# Nanobody side chains at a loop-rich surface of an IS200-like protein

A protein surface made largely of loops poses a mixed chemical problem. Exposed backbone groups and charged side chains lie beside small nonpolar patches, and a binder has to cover the patches while replacing the hydrogen bonds that buried polar groups lose to water. The site here, on a transposase IS200-like domain-containing protein from Chloroflexota, was such a surface, and the binder was a nanobody (VHH).

Target sequence: MARRNISFLPNQYYHVYNRGANRADIFRNDKDYVFLLKQVKEHLEEYAITVIAYCLMSNHYHFLLRQNAEAKINDFMQKVFFIYSSSFNTIHNRSGTLFEGPFRAIWVDKTEYALHVCRYIHRNPLEAKMVIRPEQWHYSNYQEFIGMRNGTLVDRDFVNQHFASPKAYEDFVMNYVPPEKTQKVLRHYLFLD

Starting nanobody: EVQLVESGGGLVQAGGSLRLSCAASGFLFSDMNIDWYRQAPGKQRVVVASILSDGTQLHSNSVKGRFTISRDNAKNTVYLQMNSLKPEDTAVYYCAAIRRRNYGPAKTYWGQGTQVTVSS

In silico complex, binder last:
């Protein structure tokens, strides 16, 4: 198992990722996506986790999470994805492991890089050619960043602190091109799929 | 209530054309962005074209030059003219509408879909 040995610290940001075994779909229909998001919502307070950004793709997911206090991202992820995997297997009459292995995590040690991770996460459906605008993918919180949806899987203070307006964030996602130096640094934080 | 009804699907030979319609009722159409999605068997839904409330037309790279989206606000209808059809265009086509004037809250409305089958 090649999972990085990471210690999850309070008030720090983590980019977490997993994908389906053999790159298979982990979400087969809209109900699967909604069920996972419900489990995330129901467990955030218990584990003192804040979702900053997320995107659920058909065969993988990305979250940018902040651990707010003494909670463990490991325990949160294990709880949520155990419930999800068990339900997925039951509903779809399937057996075996759903995910390729343990989730991967990277510490995002500067807020500047966390902003770029948000952009990367929200651009995933564009890069996968599923949509032509990020708001057309409903299983990310991009719509919350630009005020189109009033969901609670977002940190409004984070968004308002770092972006002057919804338009500013939309421009950052759609039109910003990081300098070449920044792009090289960012590869570490993005684990890319 | 808000309803979208697609029509115009069918069976067509490769190289042929179809025109899909998305008729809206129950709301003010001119404020809506309208998207055409398609879903091939066993695949995820993808966007193929969008027309914004201001009339801006967007097309995915896979259909650019072959498909043209348009709207008729007087008839509350959006059209997808599909030319030079290929077997890989075979899918159920859905229209979806979302109100987006400014960055306020929005709800997405879906039609039930129309089948397009392109035989080789």
């Amino acid at each position: 198992m090649a999972r990085r040995n990471i210690s999850f610290l309070p008030n720090q940001y983590y980019h977490v990722y997993n994908r389906g075994a053999n790159r298979a779909d982990i979400f087969r229909n809209d109900k699967d996506y909604v069920f996972l998001l419900k489990q995330v919502k129901e467990h955030l307070e218990e584990y003192a986790i804040t979702v900053i950004a997320y995107c659920l793709m058909s065969n993988h997911y990305h979250f940018l999470l902040r651990q707010n206090a003494e909670a463990k991202i490991n325990d949160f992820m294990q709880k949520v994805f155990f419930i999800y995997s068990s339900s997925f297997n039951t509903i779809h009459n399937r057996s075996g492991t759903l995910f390729e292995g343990p989730f991967r995590a990277i510490w995002v040690d500067k807020t500047e890089y966390a902003l770029h991770v948000c952009r990367y996460i929200h651009r995933n459906p564009l890069e996968a050619k599923m949509v032509i605008r990020p708001e057309q993918w409903h299983y990310s919180n991009y719509q919350e960043f630009i005020g189109m949806r009033n969901g609670t899987l977002v940190d409004r203070d984070f968004v308002n602190q770092h972006f002057a307006s919804p338009k500013a964030y939309e421009d950052f996602v759609m039109n910003y091109v990081p300098p070449e130096k920044t792009q090289k640094v960012l590869r570490h934080y993005l684990f890319l799929d | 209530e808000v309803q979208l009804v697609e029509s115009g699907g069918g069976l067509v030979q490769a190289g042929g054309s179809l025109r899909l319609s998305c008729a809206a009722s129950g709301f003010l159409f001119s404020d809506m962005n309208i998207d055409w999605y398609r879903q091939a068997p066993g695949k995820q839904r993808v966007v193929v074209a969008s027309i914004l409330s201001d009339g801006t037309q967007l097309h995915s790279n896979s259909v650019k030059g072959r498909f043209t989206i348009s709207r008729d606000n007087a008839k509350n209808t959006v059209y997808l003219q599909m030319n030079s059809l290929k077997p890989e265009d075979t899918a159920v086509y859905y229209c979806a509408a979302i109100r987006r004037r400014n960055y306020g809250p929005a709800k997405t409305y879906w039609g039930q879909g129309t089948q397009v089958t392109v035989s080789s």

All structures and binding effects were computed, and none was tested by experiment. Residues are numbered sequentially along each chain, without an antibody numbering scheme.

In the starting model, the nanobody's framework lay against target F27, D30, Y33 and M130 to I132. CDR1 and CDR2 met target Q136, while CDR3 reached target H138, M148 and N150. Each round mutated the reference, meaning the best design so far, and was compared with it. Mutations were carried forward only when they improved the prediction.

## Round 1: S50G and Y103R

Binder S50, in CDR2, hydrogen-bonded to target Q136, while Y103, in CDR3, grazed target G147 and M148. For this binder, S50G with Y103R was predicted to hinder binding severely. The variant could not be placed reliably on the target. Glycine removed a hydroxyl and arginine added a positive charge, and either could have been responsible.

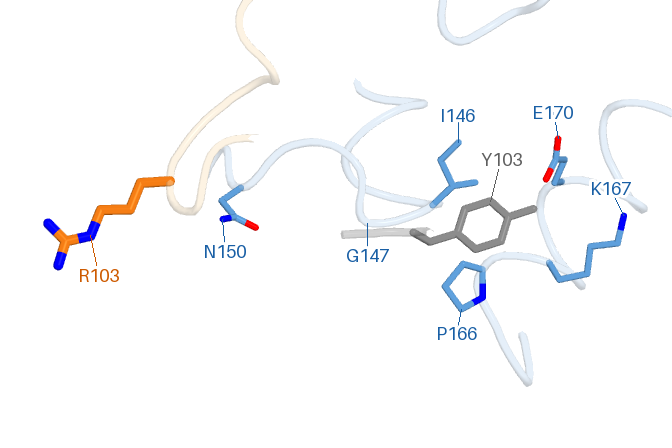
Y103R near target I146, G147, N150 and E170, laid onto the reference pose, with the old side chain gray, the new one orange and target residues blue. The close-ups each come from a single predicted structure, whose polar contacts are dashed; a bond that most other predictions lack is treated as absent in the text.

## Round 2: Y103S

Y103S shortened the CDR3 tyrosine that brushed target G147 and M148. With this mutation made, predicted binding was comparable, and the reference stood. Serine made no lasting target contact, suggesting that the ring contributed little in this design. Elsewhere, the model lost the hydrogen bond from binder Q44 to target Y33 and the salt bridge from binder R45 to target D30, at no evident cost.

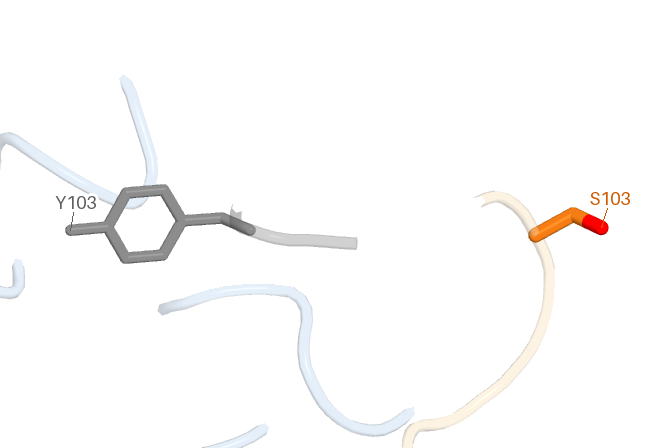
Y103S, with no target residue near enough to be drawn.

## Round 3: G104F and T108H

In CDR3, G104 lightly touched target G147 and M148, and T108 lay against target H138 and hydrogen-bonded to it. When G104F and T108H were applied, modelled contact with the target weakened sharply. No dependable complex emerged. Both mutations introduced rings, so crowding was plausible, but their effects could not be separated.

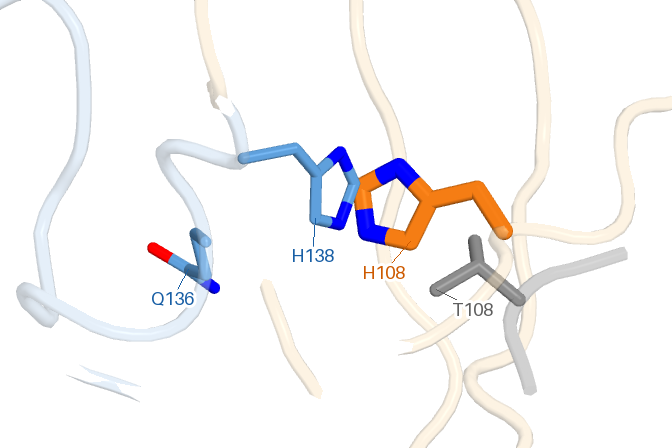
T108H beside target Q136 and H138, laid onto the reference pose.

## Round 4: R100Y

Binder R100, in CDR3, rested against target M148. For this binder, R100Y was predicted to hinder binding greatly. The model gave no trustworthy arrangement of the two chains. Tyrosine can pack well against methionine, so the loss suggested that arginine supplied something more, perhaps its charge or its flexible reach.

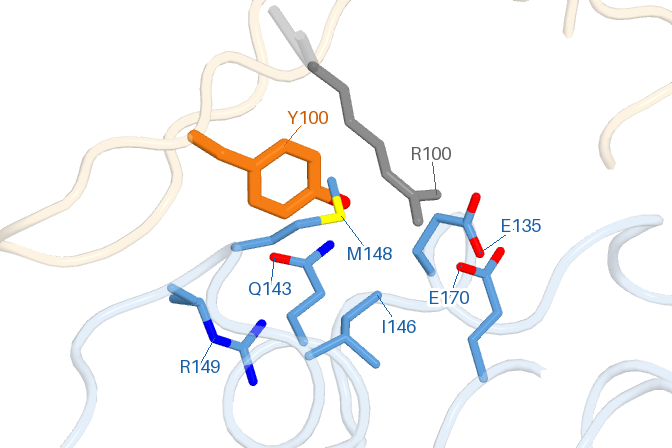
R100Y near target E135, M148 and E170, laid onto the reference pose.

## Round 5: D35N and L52Y

Binder D35, in CDR1, packed against target Q136 and hydrogen-bonded to it, while L52, in CDR2, only skimmed target R133. With D35N and L52Y made, binding was expected to be about the same, and neither was kept.

The nanobody took up a different pose, in which its N35 scarcely reached target Q136. Binder Y52 lay against that glutamine and hydrogen-bonded to target E135. A gain at one position may have offset a loss at the other.

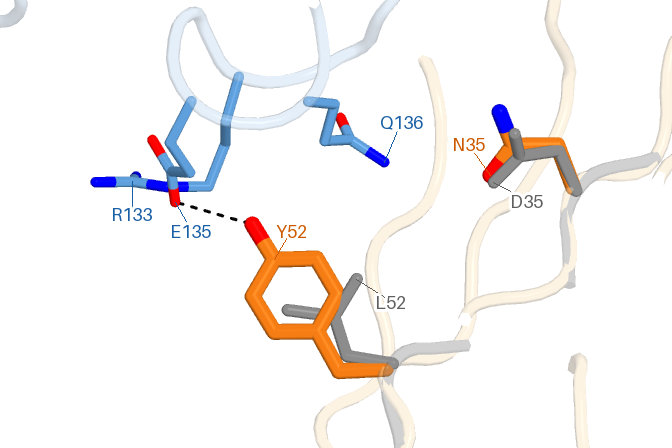
L52Y and D35N with target R133, E135 and Q136, the old binder laid onto the new pose.

## Round 6: A106P

Binder A106, in CDR3, shared a backbone-to-backbone hydrogen bond with target M148. When A106P was applied, predicted binding weakened drastically. No reliable pose was found. Proline lacks an amide hydrogen and restricts the backbone, and its ring may also have been too bulky where the two main chains approached closely.

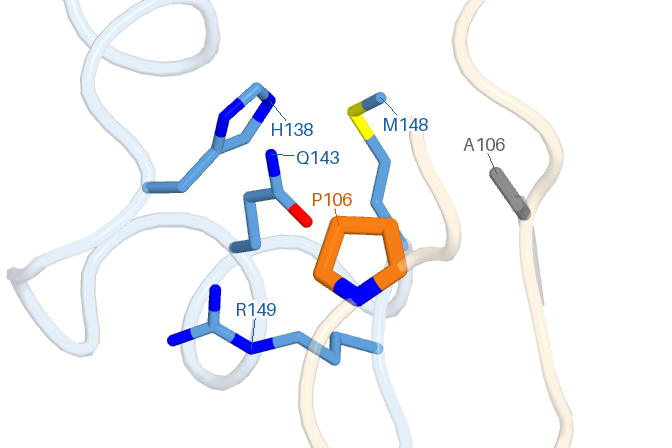
A106P near target H138, M148 and R149, laid onto the reference pose.

## Round 7: L52Y and R100K

Binder L52 made glancing contact with target R133, and binder R100 lay on target M148. For this binder, L52Y with R100K was computed to hinder binding strongly. The variant's position on the target was uncertain. Since L52Y had been tolerated in round 5, suspicion fell on lysine, which keeps arginine's charge but lacks its broad guanidinium group. That earlier variant had another mutation and another pose, however, so the inference was tentative.

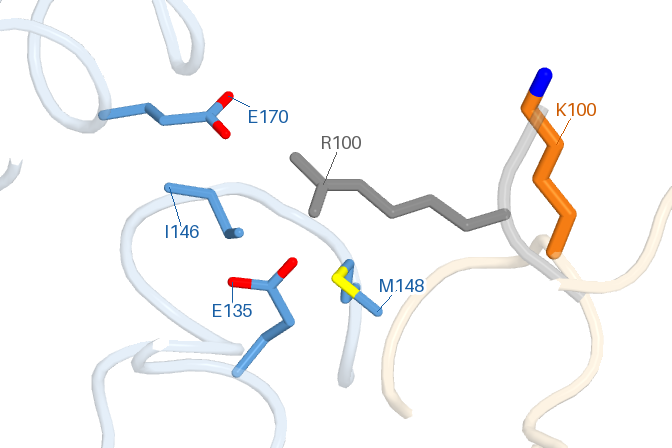
R100K near target E135, M148 and E170, laid onto the reference pose.

## Round 8: A106Y

A106Y put a large aromatic side chain on the CDR3 residue whose backbone paired with target M148. With this mutation made, predicted binding was poorer, though the drop was smaller than with proline. The complex was not modelled with confidence. Tyrosine retains the amide hydrogen, so the two substitutions together suggested that this position also needed a small side chain.

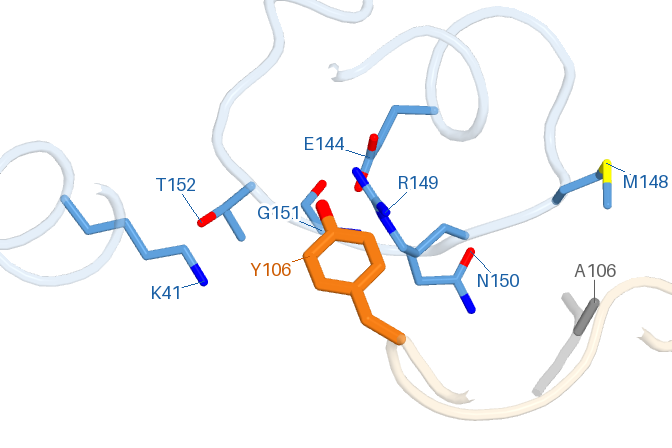
A106Y near target E144, M148, R149 and N150, laid onto the reference pose.

## Round 9: L58F

Binder L58, in CDR2, nestled against target I132 and R133. When L58F was applied, modelled contact weakened greatly. No convincing pose remained. Both side chains are hydrophobic, so shape was the likelier cause: a broad, rigid ring may not have fitted where branched leucine did.

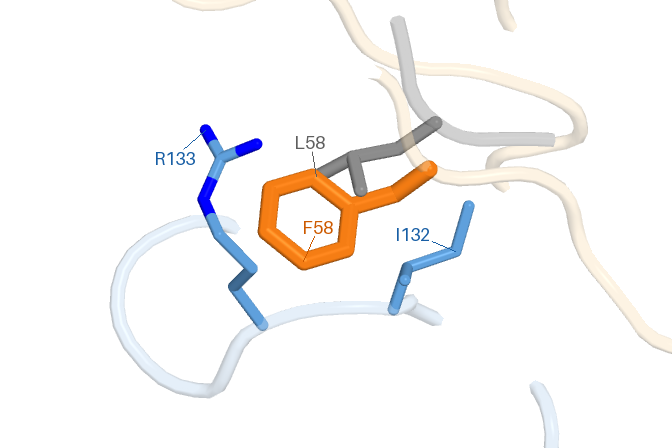
L58F beside target I132 and R133.

## Round 10: T108N

Binder T108 met target H138 through packing and a hydrogen bond. For this binder, T108N was predicted to be binding-neutral, and threonine stayed. Asparagine preserved both interactions, which suggested that the histidine could accept more than one kind of polar partner.

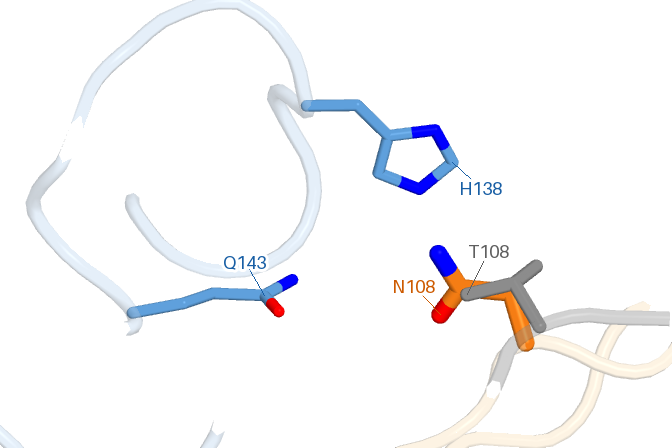
T108N with target H138 and Q143.

## Round 11: S50T

S50T added a methyl group to the CDR2 serine that hydrogen-bonded to target Q136. With this mutation made, binding was expected to be comparable, so the reference was unchanged. Threonine kept the hydrogen bond, and its methyl apparently found room without adding anything useful.

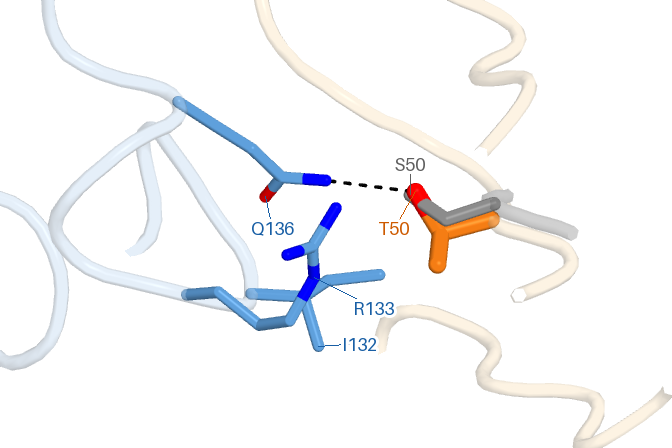
S50T with target I132, R133 and Q136.

## Round 12: S50H

S50H replaced the same serine, a partner of target Q136, with a residue bearing an imidazole ring. When it was applied, predicted binding weakened severely. The nanobody had no well-defined placement. Histidine can form hydrogen bonds, but it was probably too large for a spot where binder D35, Y37 and V47 also gathered around the glutamine.

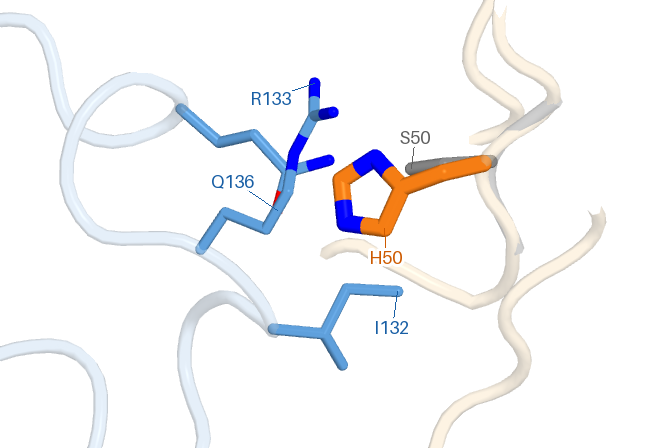
S50H near target I132, R133 and Q136, laid onto the reference pose.

## Round 13: P105I

Binder P105, in CDR3, sat against target N150. For this binder, P105I was predicted to help binding, and the variant became the reference. Isoleucine packed against target R149 as well as N150. Its longer side chain probably covered more of this target loop, and removing the proline ring may also have let CDR3 adjust.

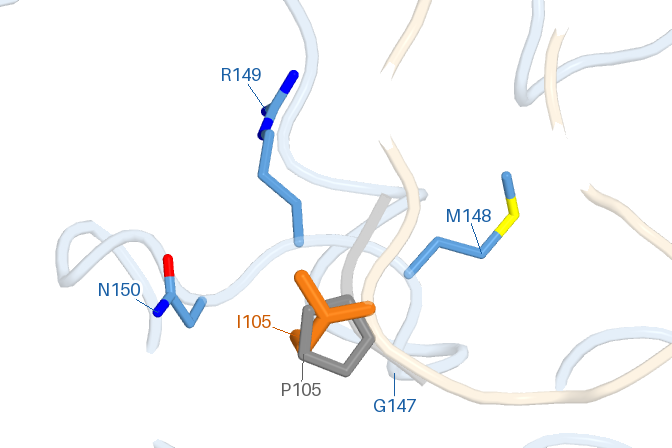
P105I with target G147, M148, R149 and N150.

## Round 14: R100Y

In the new reference, binder R100 lay on target M148 and formed salt bridges with target E135 and E170, although the like charge of target R133 was close. With R100Y made, predicted binding was far poorer. As in round 4, no reliable complex resulted. The salt bridges offered a likely explanation, since neutral tyrosine could not replace them.

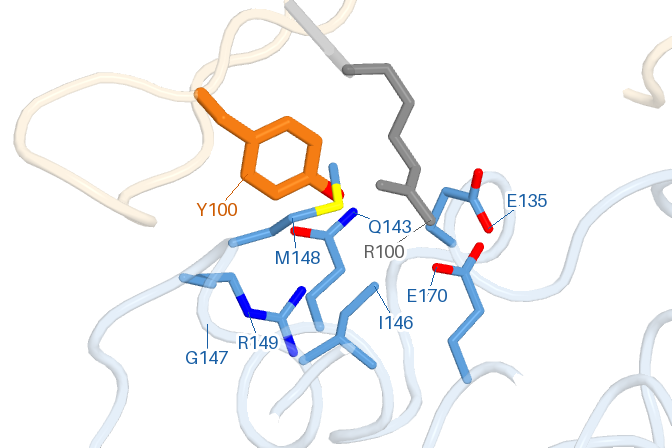
R100Y near target E135, M148 and E170, laid onto the reference pose.

## Round 15: I105V

I105V trimmed one carbon from the binder isoleucine that spanned target R149 and N150. When it was applied, modelled binding weakened, and isoleucine was retained. Valine still touched target N150 but no longer packed against R149. Binder T108 regained its hydrogen bond to target H138, which the reference lacked, yet this did not compensate. Side-chain reach therefore seemed to matter at position 105, beyond simply removing proline.

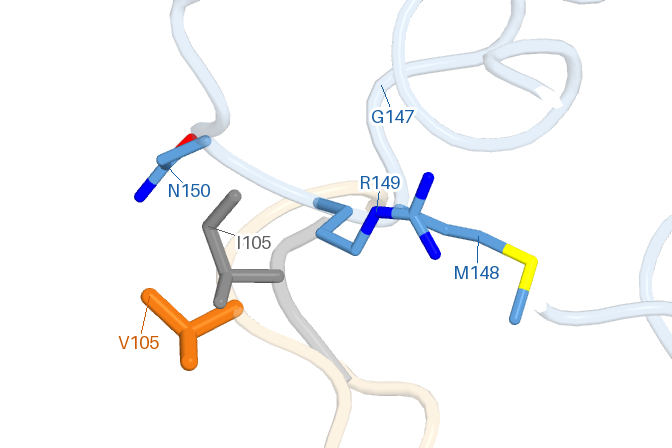
I105V with target G147, M148, R149 and N150.

## Round 16: G104Q

Binder G104 had only marginal contact with target G147 and M148. For this binder, G104Q was predicted to help binding, and it joined P105I in the reference. Glutamine touched the same residues just as lightly, so the contacts did not explain the gain. One possibility was that replacing flexible glycine steadied CDR3.

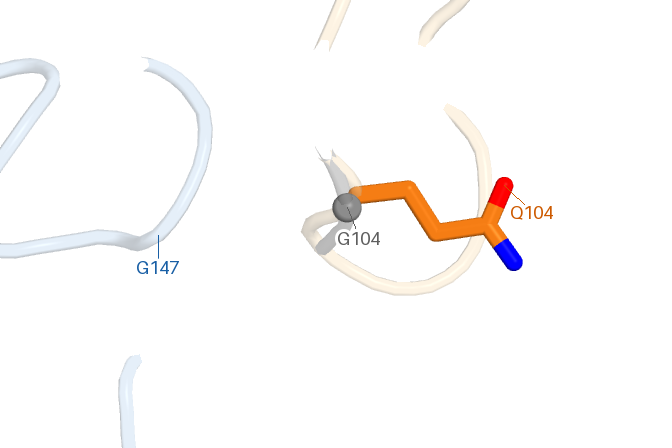
G104Q beside target G147.

## Round 17: N33D and T108E

Binder N33, in CDR1, had no persistent target contact, and binder T108 by now only brushed target H138. With N33D and T108E made, binding was expected to be better, and both entered the reference.

Binder E108 hydrogen-bonded to target H138, while D33 still had no steady partner. Glutamate's longer reach offered a plausible reason, but both mutations also added negative charge to a binder facing several target arginines. Neither was tried alone, so the gain belonged to the pair.

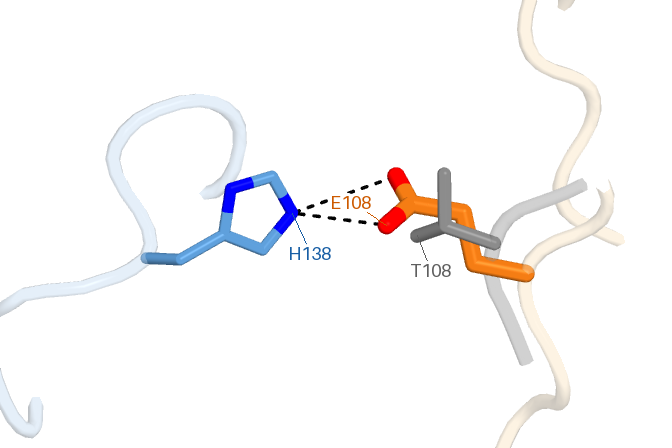
T108E beside target H138.

## Round 18: R100Y

Binder R100 still rested on target M148, near target R133, and kept a salt bridge to target E135. When R100Y was applied to this reference, predicted binding weakened greatly, and arginine stayed. The variant again lacked a credible pose. The gains elsewhere had apparently not made arginine's combination of charge and packing dispensable.

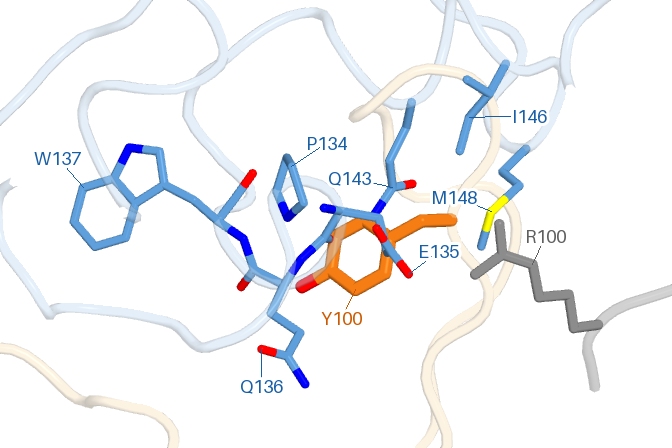
R100Y near target E135, Q136 and M148, laid onto the reference pose.

## The resulting design

The best design of the series was the reference from round 17, carrying N33D, G104Q, P105I and T108E. Its predicted binding was far better than that of the start, and its interface was modelled with confidence.

Final nanobody: EVQLVESGGGLVQAGGSLRLSCAASGFLFSDMDIDWYRQAPGKQRVVVASILSDGTQLHSNSVKGRFTISRDNAKNTVYLQMNSLKPEDTAVYYCAAIRRRNYQIAKEYWGQGTQVTVSS

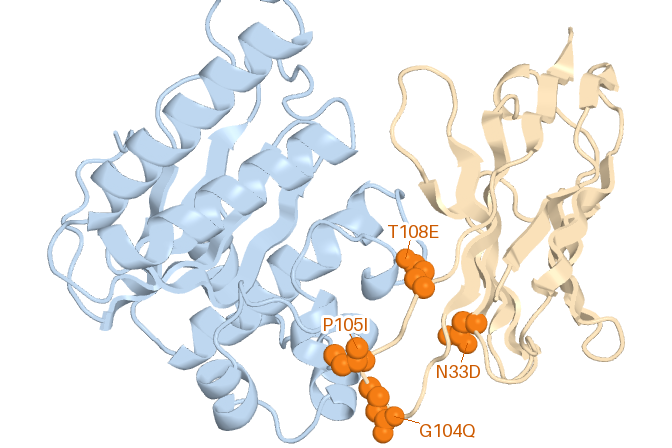
The whole final complex, with the target pale blue, the binder pale orange and the side chains that differ from the start as orange spheres.

## What this target wanted from a binder

The predictions favored a CDR3 that ran closely along the target loop from G147 to N150. In the final model, binder I105 and A106 made backbone hydrogen bonds to target G147 and M148, respectively, and binder I98 packed against the methionine. Isoleucine served better than proline or valine at 105, and small alanine was preferred at 106. Arginine was favored at 100 in every background tested, probably because it could both cover target M148 and pair with target E135.

Around target Q136, the models favored a small hydroxyl side chain, serine or threonine, at binder position 50, alongside hydrogen bonds from binder D35 and Y37. Leucine at 58 suited target I132 and R133. Framework residues Q44 to V47 added polar contacts and packing around target M130, but were never varied.

Binder position 108 accepted several polar partners for target H138, with glutamate favored in combination with D33. Glutamine was preferred to glycine at 104, for unclear reasons. Binder Y103 tolerated serine early on, but in the final model it packed against target I146, P166, K167 and E170 and hydrogen-bonded to E170, so that tolerance may not have persisted.

The changes to avoid, according to these predictions, were chiefly rings at closely fitted binder positions: histidine at 50, phenylalanine at 58, tyrosine at 100, and proline or tyrosine at 106.